Nanobody variants against a DUF4224 domain-containing protein

The target is a DUF4224 domain-containing protein from Comamonadaceae, possibly a single domain of the full protein. Its binding site combines several helical surfaces with their neighboring loops and a C-terminal stretch rich in arginine and proline. The binder is a nanobody (VHH).

Target sequence: MDITLSAAELFAITGYQRPGDQLAELHLQGFHRARRSRVTGQVILERAHYDAICAGARSVNVPRLRPSLRAVA

Starting binder sequence: EVQLVESGGGLVQPGGSLRLSCAASGFRNFNGLQIGWVRRAPGKGEELVARLAILADITSYADSVKGRFTISADISKNTAYLQMNSLRVEDTAVYYCARTYYDYSGGLYGIDYWGQGTLVTVSS

Predicted complex (target, then binder):
């Protein structure tokens, strides 16, 4: 497996192809180490970070949240 | 609009099995979701019993259900499942499907979408 997530994986996670939109969505989902390459402008998300966040805490804060209407084109 | 719709609840005897479904709609990409099953028993708080990060295929389970419950997803149907085996009376609860995210500020998962719930009753 590659050290960073592929473009296809980033699209699968975020639903966006534009790097700026991808980065904003990844930060909202809790992937705080996601960043853009200074060379290519593409999003870098390390697989180890992604896996660690996905495997994360055992408990959940169950607030009385209204549905979050994130920007969906 | 984003929706999570649970189904498959019902009355079952101890030792029995039941499969819950969670149909997701309105999300940009289903396979990028992290889905959890939360249950609320009468007079008790909420318990996250199972969670799946679909793309990573990473699962976690509460100790109370390990070895008995299995979470899965069918990407082609935009549906997550909770297979519940060897059911016990204490599994009686309303089960909610939820989309989870990591709440970095608290080090816990948050929930930003959840369904109306499906009742599971385990009784002789």
């Amino acid at each position: 497996m590659d050290i960073t997530l592929s473009a296809a994986e980033l699209f699968a996670i975020t639903g966006y192809q534009r790097p700026g939109d991808q980065l904003a969505e990844l930060h909202l989902q809790g992937f705080h180490r996601a960043r853009r390459s200074r060379v290519t402008g593409q999003v870098i998300l390390e697989r180890a970070h992604y896996d660690a966040i996905c495997a994360g805490a055992r408990s959940v804060n169950v607030p009385r949240l209204r549905p979050s209407l994130r920007a969906v084109a | 609009e984003v929706q999570l719709v649970e189904s498959g609840g019902g009355l079952v005897q101890p030792g029995g099995s039941l499969r819950l479904s969670c149909a997701a709609s309105g999300f940009r990409n289903f396979n990028g979701l992290q889905i959890g099953w939360v249950r609320r028993a009468p007079g008790k708080g909420e318990e996250l019993v199972a969670r799946l990060a679909i793309l990573a295929d990473i699962t976690s389970y509460a100790d109370s259900v390990k070895g008995r419950f299995t979470i899965s997803a069918d990407i082609s149907k935009n549906t997550a499942y909770l297979q519940m085996n060897s059911l016990r009376v204490e599994d009686t609860a309303v089960y909610y499907c939820a989309r989870t995210y990591y709440d970095y500020s608290g080090g816990l998962y948050g929930i930003d979408y959840w369904g109306q719930g499906t009742l599971v009753t385990v009784s002789s």

All structures and binding effects are computed predictions, with no experimental measurement behind them. Residues are numbered sequentially along each chain, not by an antibody scheme.

In the starting model, the binder's CDR1 loop lies against target F11, A12, G15 and Y16, while CDR2 covers target A12, I13, Y50, C54 and A55. CDR3 reaches target Q29, H32 and the stretch from I53 to V62. Each trial makes one replacement in the best design so far and is compared with that design.

The first trial is Q34V, at a CDR1 glutamine that only grazes target F31 and C54. The calculation shows no clear preference, and the starting design is kept. Valine makes no lasting contact. The pose shifts, giving binder R99 a salt bridge to target E25 while binder Y109 loses hydrogen bonds to target I53 and N61, so gains and losses may cancel.

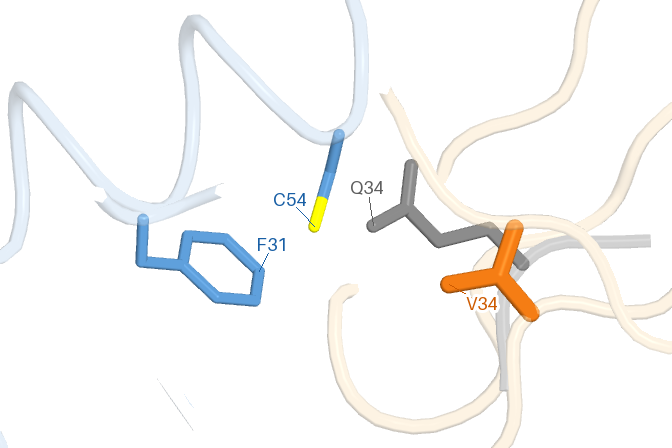
Q34V is shown with the old side chain in gray, the new one in orange, and target F31 and C54 in blue. The close-ups each come from a single predicted structure, whose polar contacts are dashed; the text counts only contacts that most of the models share.

G106S replaces a CDR3 glycine that has no steady contact with the target. It is predicted to stabilize the complex and is carried forward. Serine also stays clear of the target, so contacts do not explain the gain, although it may restrict the loop's flexibility.

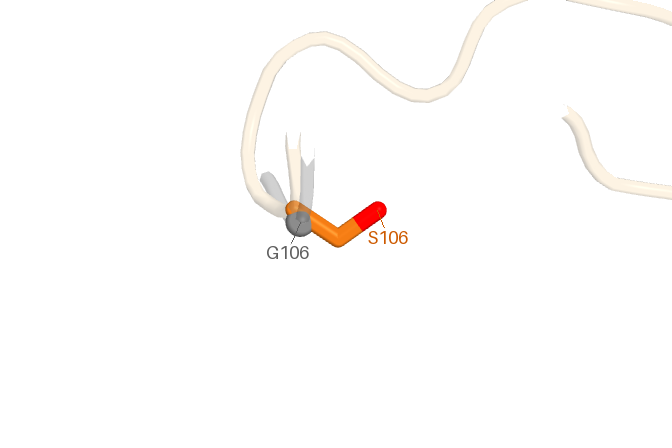
G106S is shown with no target residue near enough to draw.

R28M changes a CDR1 arginine that hydrogen-bonds to the backbone of target G15 and rests against both G15 and Y16. The calculation disfavors the replacement. No reliable pose emerges for the variant. Methionine is long but cannot donate a side-chain hydrogen bond, which suggests that the polar end of arginine matters here.

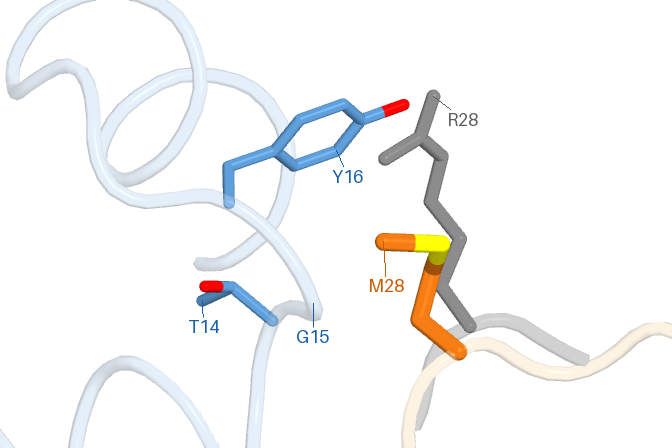
R28M is shown beside target T14, G15 and Y16.

Also in CDR1, G32L adds a side chain where the glycine backbone hydrogen-bonds to that of target A12. This is predicted to destabilize the complex greatly. The binder can no longer be placed with confidence. Leucine may crowd the close approach of the two chains or prevent a backbone conformation open to glycine.

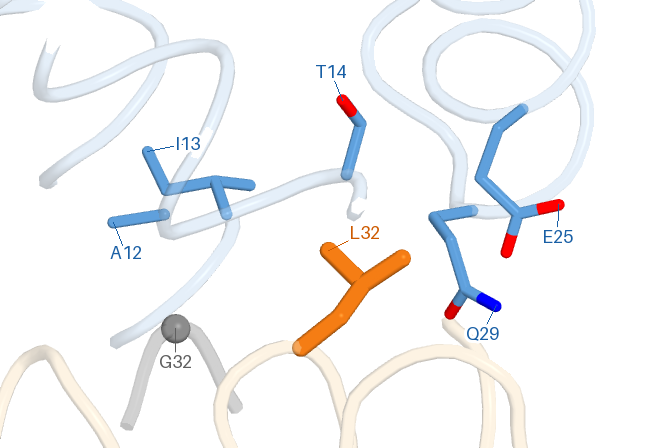
G32L is shown with target A12, I13, T14, E25 and Q29.

The neighboring replacement N31R alters an asparagine in marginal contact with target A12. It is favored by the calculation and joins G106S in the best design so far. Arginine touches A12 just as lightly, while binder W114 gains packing against target L65. The benefit may be indirect, since the local contacts do not account for it.

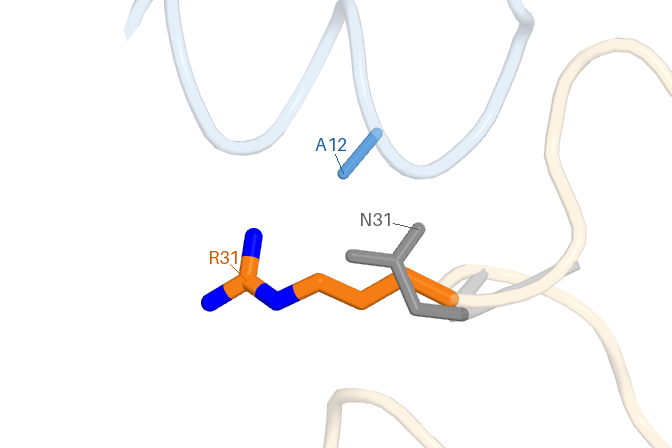
N31R is shown next to target A12.

Y109N replaces a CDR3 tyrosine that hydrogen-bonds to the backbone of target I53, C54, G56 and A57. This residue also lies against target G56, A57 and V60, and its main chain pairs with target S59 and N61. The replacement is predicted to destabilize the complex. Asparagine retains only the packing against A57, probably because it is too short to span the same surface.

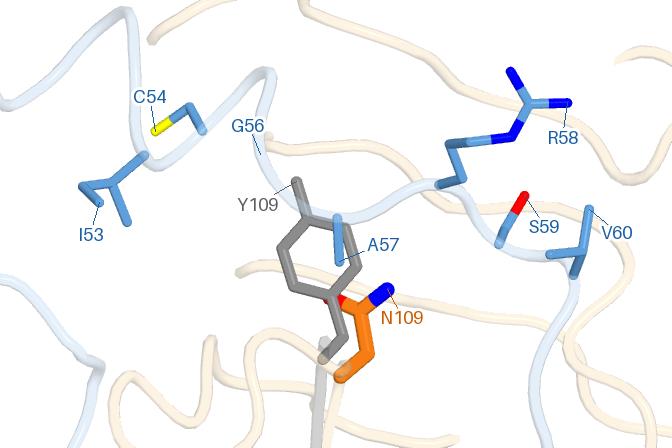
Y109N is shown with target I53, C54 and G56 through V60.

Y109V puts a small branched side chain in place of the same tyrosine, with its packing and backbone hydrogen bonds. The calculation strongly disfavors it. Valine likewise touches only target A57, and in the shifted pose binder Y102 loses its backbone bond to target Q29. Together, the two replacements suggest that this position needs the reach and surface of a large ring.

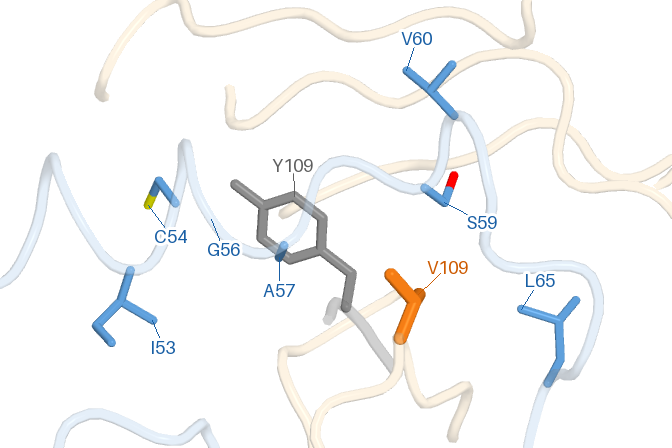
Y109V is shown with target I53, C54, G56, A57, S59, V60 and L65.

In CDR2, A53T enlarges an alanine that sits against target C54. The complex is predicted to be destabilized. Threonine still meets C54, but the binder moves and its W114 leaves target L65. The branched side chain may be too bulky for the spacing that a methyl group allows.

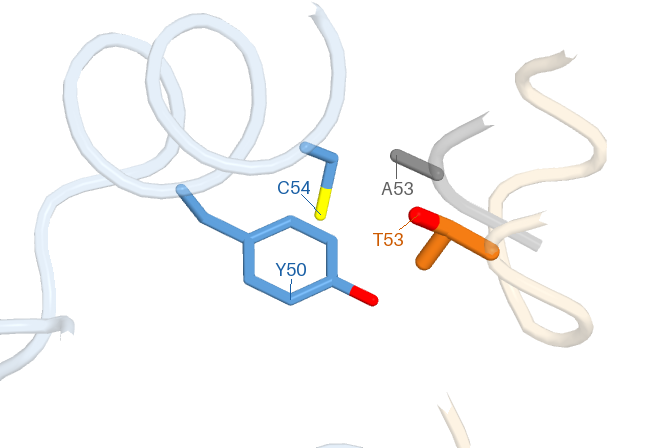
A53T is shown near target Y50 and C54.

Q34R returns to the CDR1 glutamine, which now brushes target Q29, F31 and C54. This replacement is disfavored by the calculation. Arginine hydrogen-bonds to the side chain and backbone of Q29 and lies against F31. However, the pose changes, breaking the backbone bonds from binder G32 to target A12 and from binder Y102 to target Q29. Accommodating the longer side chain appears to cost more than its contacts return.

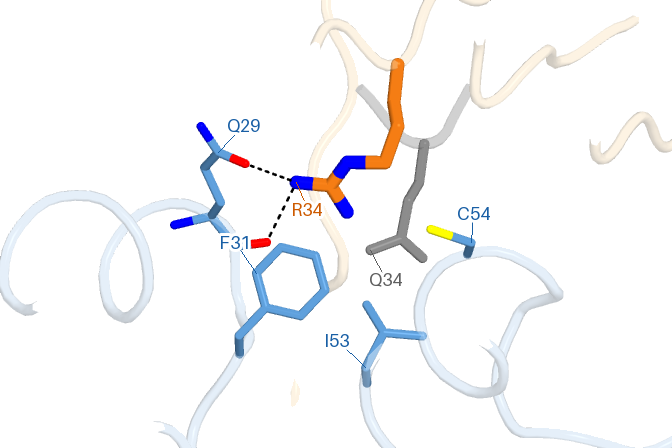
Q34R is shown with target Q29, F31, I53 and C54.

D112L replaces a CDR3 aspartate that makes no persistent target contact. It is predicted to stabilize the complex greatly, and the best design so far becomes N31R/G106S/D112L. Leucine packs against target L28 in a shifted pose. Binder N29 gains a hydrogen bond to target E25 and binder Q34 gains one to the backbone of target Q29, while binder G32 gives up its bond to target A12. Offering a nonpolar partner to a helical leucine probably helps, though the wider rearrangement may contribute too.

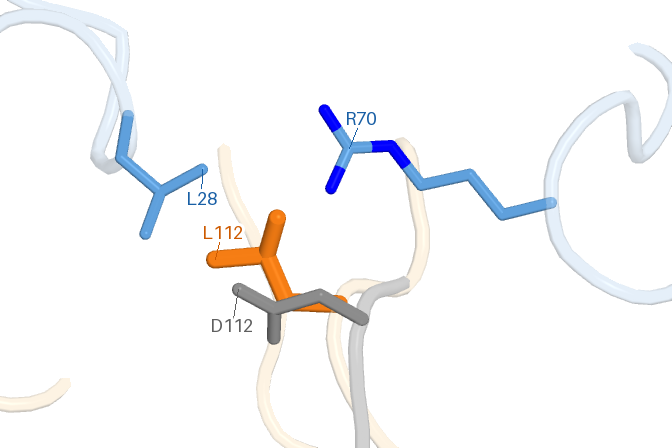
D112L is shown with target L28 and R70, the old binder overlaid on the new pose.

G32N is tested in this new arrangement, where the glycine lightly touches target A12, I13 and Q29. It is strongly disfavored by the calculation, and the variant has no dependable pose. A polar and a nonpolar side chain have now fared alike, which points to a need for glycine's small size or backbone freedom.

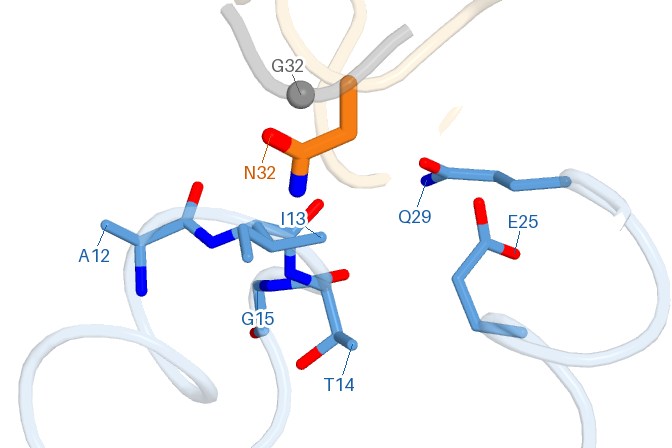
G32N is shown with target A12 through G15, E25 and Q29.

Y109W revisits the CDR3 tyrosine, which now rests on target P63 and pairs its backbone with target R64 and R66. Predicted stability is essentially unchanged, and tyrosine stays. Tryptophan preserves these contacts and adds packing against target G56 and S59. A second large aromatic residue thus seems acceptable, although the smaller replacements were tested in the earlier pose.

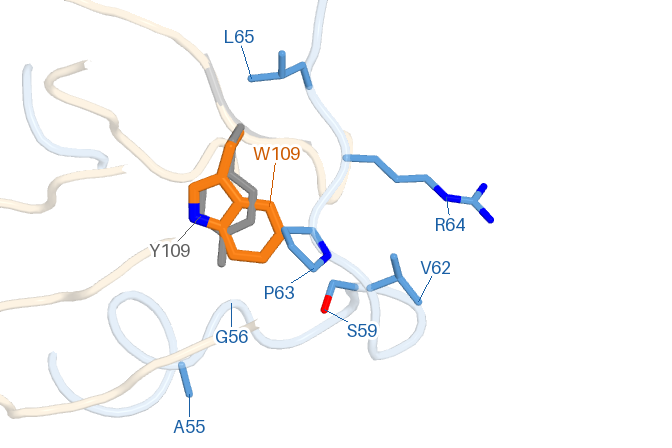
Y109W is shown with target A55, G56, S59 and V62 through L65.

D103W changes a CDR3 aspartate that forms a salt bridge with target R66. The calculation predicts a large destabilization. Tryptophan settles against target C54 and A57 instead, and as the pose shifts, binder Y102 and S105 lose hydrogen bonds to target S59 and R58, respectively. The charge pair probably helps align CDR3 with the target's C-terminal loop, though added bulk could also be responsible.

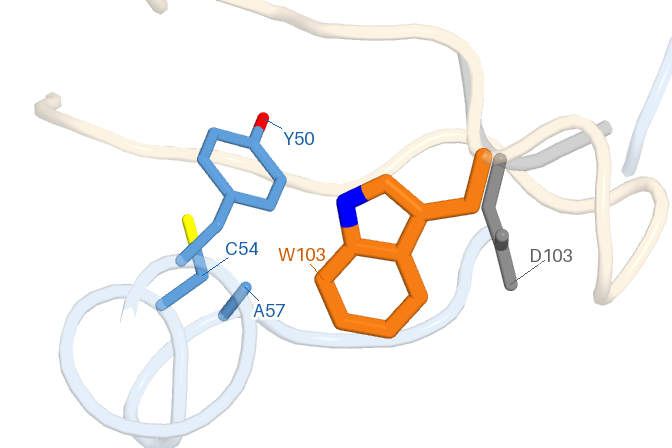
D103W is shown with target Y50, C54 and A57, the old binder overlaid on the new pose.

Next along CDR3, Y104Q replaces a tyrosine that lies against target H32, I53 and R58 and hydrogen-bonds to R58 through its own backbone. The replacement is neither favored nor disfavored, and it is not kept. Glutamine still contacts H32 and I53. New interactions elsewhere, including a hydrogen bond from binder R51 to the backbone of target I53, may offset the loss at R58.

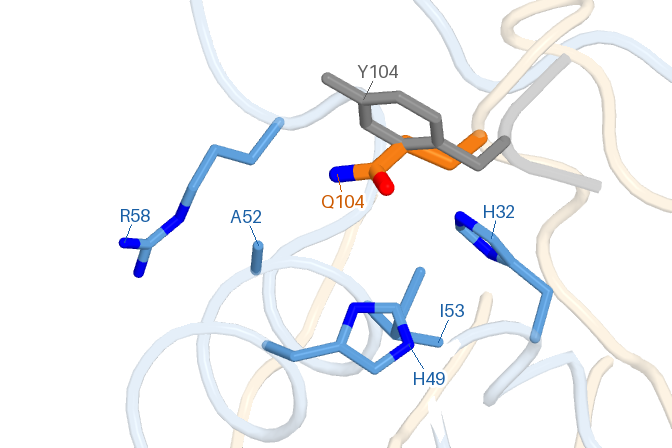
Y104Q is shown with target H32, H49, A52, I53 and R58.

Y104D places an acid at the same position, where tyrosine meets target H32, I53 and R58. The complex is predicted to be about as stable as before, so tyrosine is retained. Aspartate hydrogen-bonds to H32 and keeps contact with I53. The ring appears dispensable here, as both smaller polar residues are tolerated.

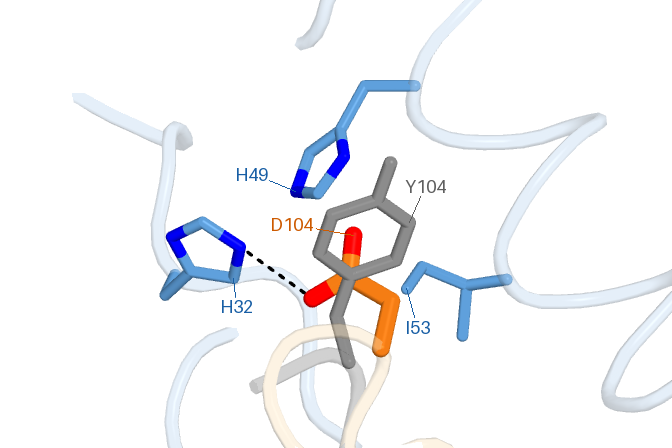
Y104D is shown with target H32, H49 and I53, the old binder overlaid on the new pose.

A53W introduces a large ring at the CDR2 alanine facing target C54. The calculation disfavors it by a wide margin. Tryptophan reaches target F31, C54 and A57, but binder N29 loses its contacts with target T14 and E25, and binder R31 its packing against target A12. As with threonine, extra volume at this position seems to disturb other parts of the interface.

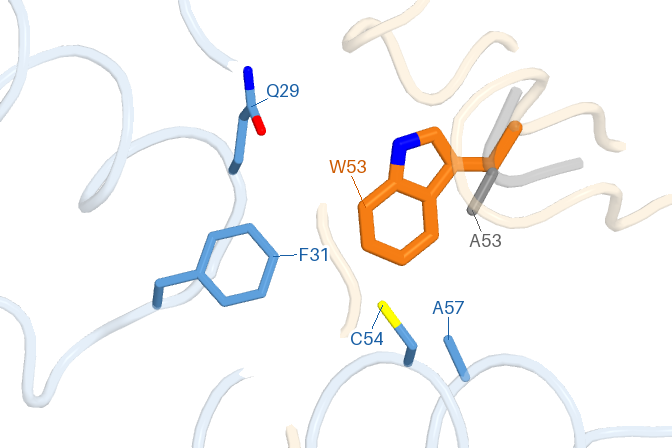
A53W is shown with target Q29, F31, C54 and A57.

R99H alters the CDR3 arginine that forms a salt bridge with target E25. It is predicted to destabilize the complex severely. Histidine holds no steady contact, and binder Q34 loses its hydrogen bond to target Q29. Being shorter and mostly uncharged, histidine is probably unable to pair with the glutamate.

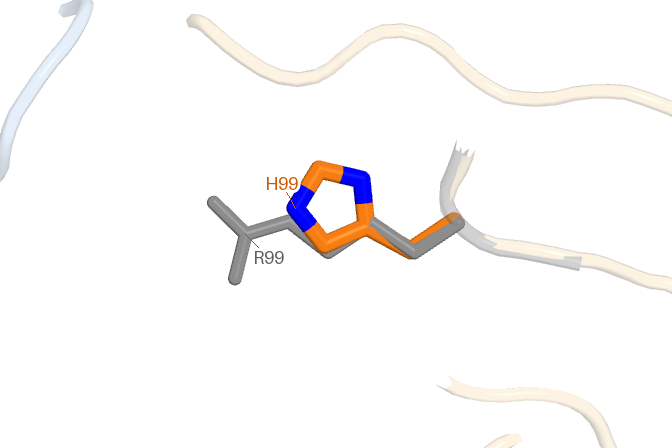
R99H is shown with the old binder overlaid on the new pose and no target residue close enough to draw.

R99L exchanges the same arginine, the partner of target E25, for a nonpolar residue. This replacement is heavily disfavored by the calculation. Leucine finds no lasting partner, and the hydrogen bond from binder N29 to target E25 also disappears. Both results at this position suggest that E25 calls for a long, positively charged side chain.

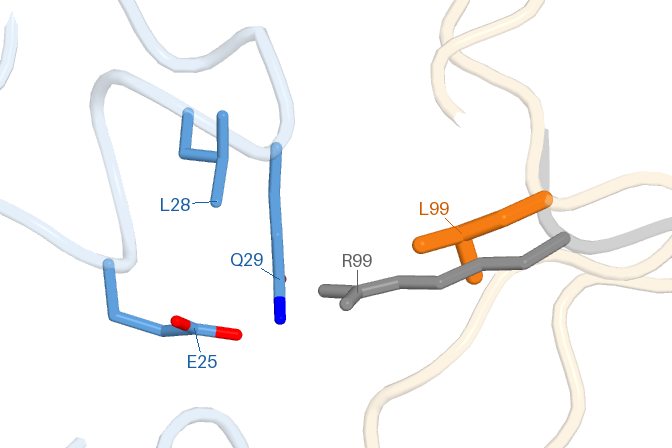
R99L is shown near target E25, L28 and Q29.

Y101A shortens a CDR3 tyrosine that lies against target Q29 and hydrogen-bonds to target R66. It is predicted to destabilize the complex. Alanine still touches Q29 but loses the bond to R66, and a change of pose takes binder R51 and S60 off target P63 and binder V38 off target L65. The tyrosine may help position the target's C-terminal loop by bridging it to the helix.

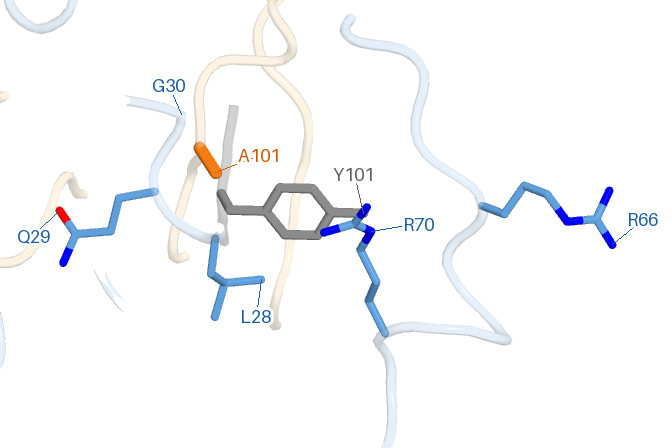
Y101A is shown with target L28, Q29, G30, R66 and R70.

The best design overall is N31R/G106S/D112L. The calculation strongly favors it over the starting design, and its interface is predicted with confidence.

Final binder sequence: EVQLVESGGGLVQPGGSLRLSCAASGFRNFRGLQIGWVRRAPGKGEELVARLAILADITSYADSVKGRFTISADISKNTAYLQMNSLRVEDTAVYYCARTYYDYSSGLYGILYWGQGTLVTVSS

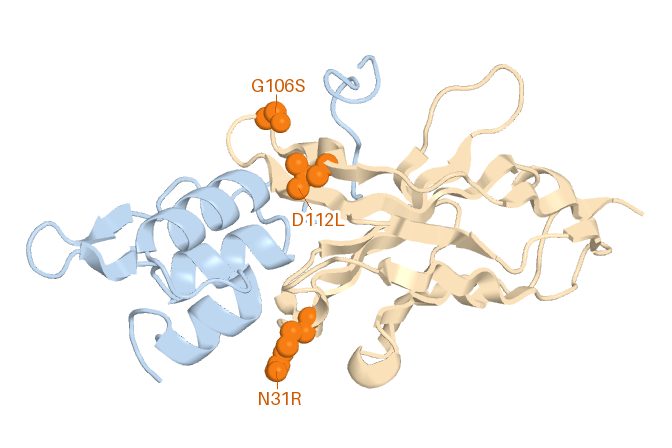
The final complex is shown with the target in pale blue, the binder in pale orange, and the side chains of N31R/G106S/D112L as orange spheres.

Against this target, the predictions favor a binder whose CDR3 combines complementary charges with nonpolar packing. They prefer an arginine at binder position 99 for target E25, an aspartate at 103 for target R66, and a leucine rather than an acid at 112 for target L28. Binder Y101 links target Q29 and R66, and a large aromatic residue at binder position 109, either tyrosine or tryptophan, lies on target P63 while its backbone pairs with that loop. In CDR1, binder R28 is preferred beside target G15 and Y16. Binder R31 and S106 are also favored, without a clear explanation from contacts, while position 104 accepts smaller polar residues.

The predictions argue against adding a side chain at binder G32, enlarging binder A53 opposite target C54, shrinking binder Y101 or Y109, and breaking either salt bridge. They also caution against judging a replacement by its own contacts alone, since arginine at binder position 34 and tryptophan at 53 each touch more of the target yet are predicted to destabilize the complex.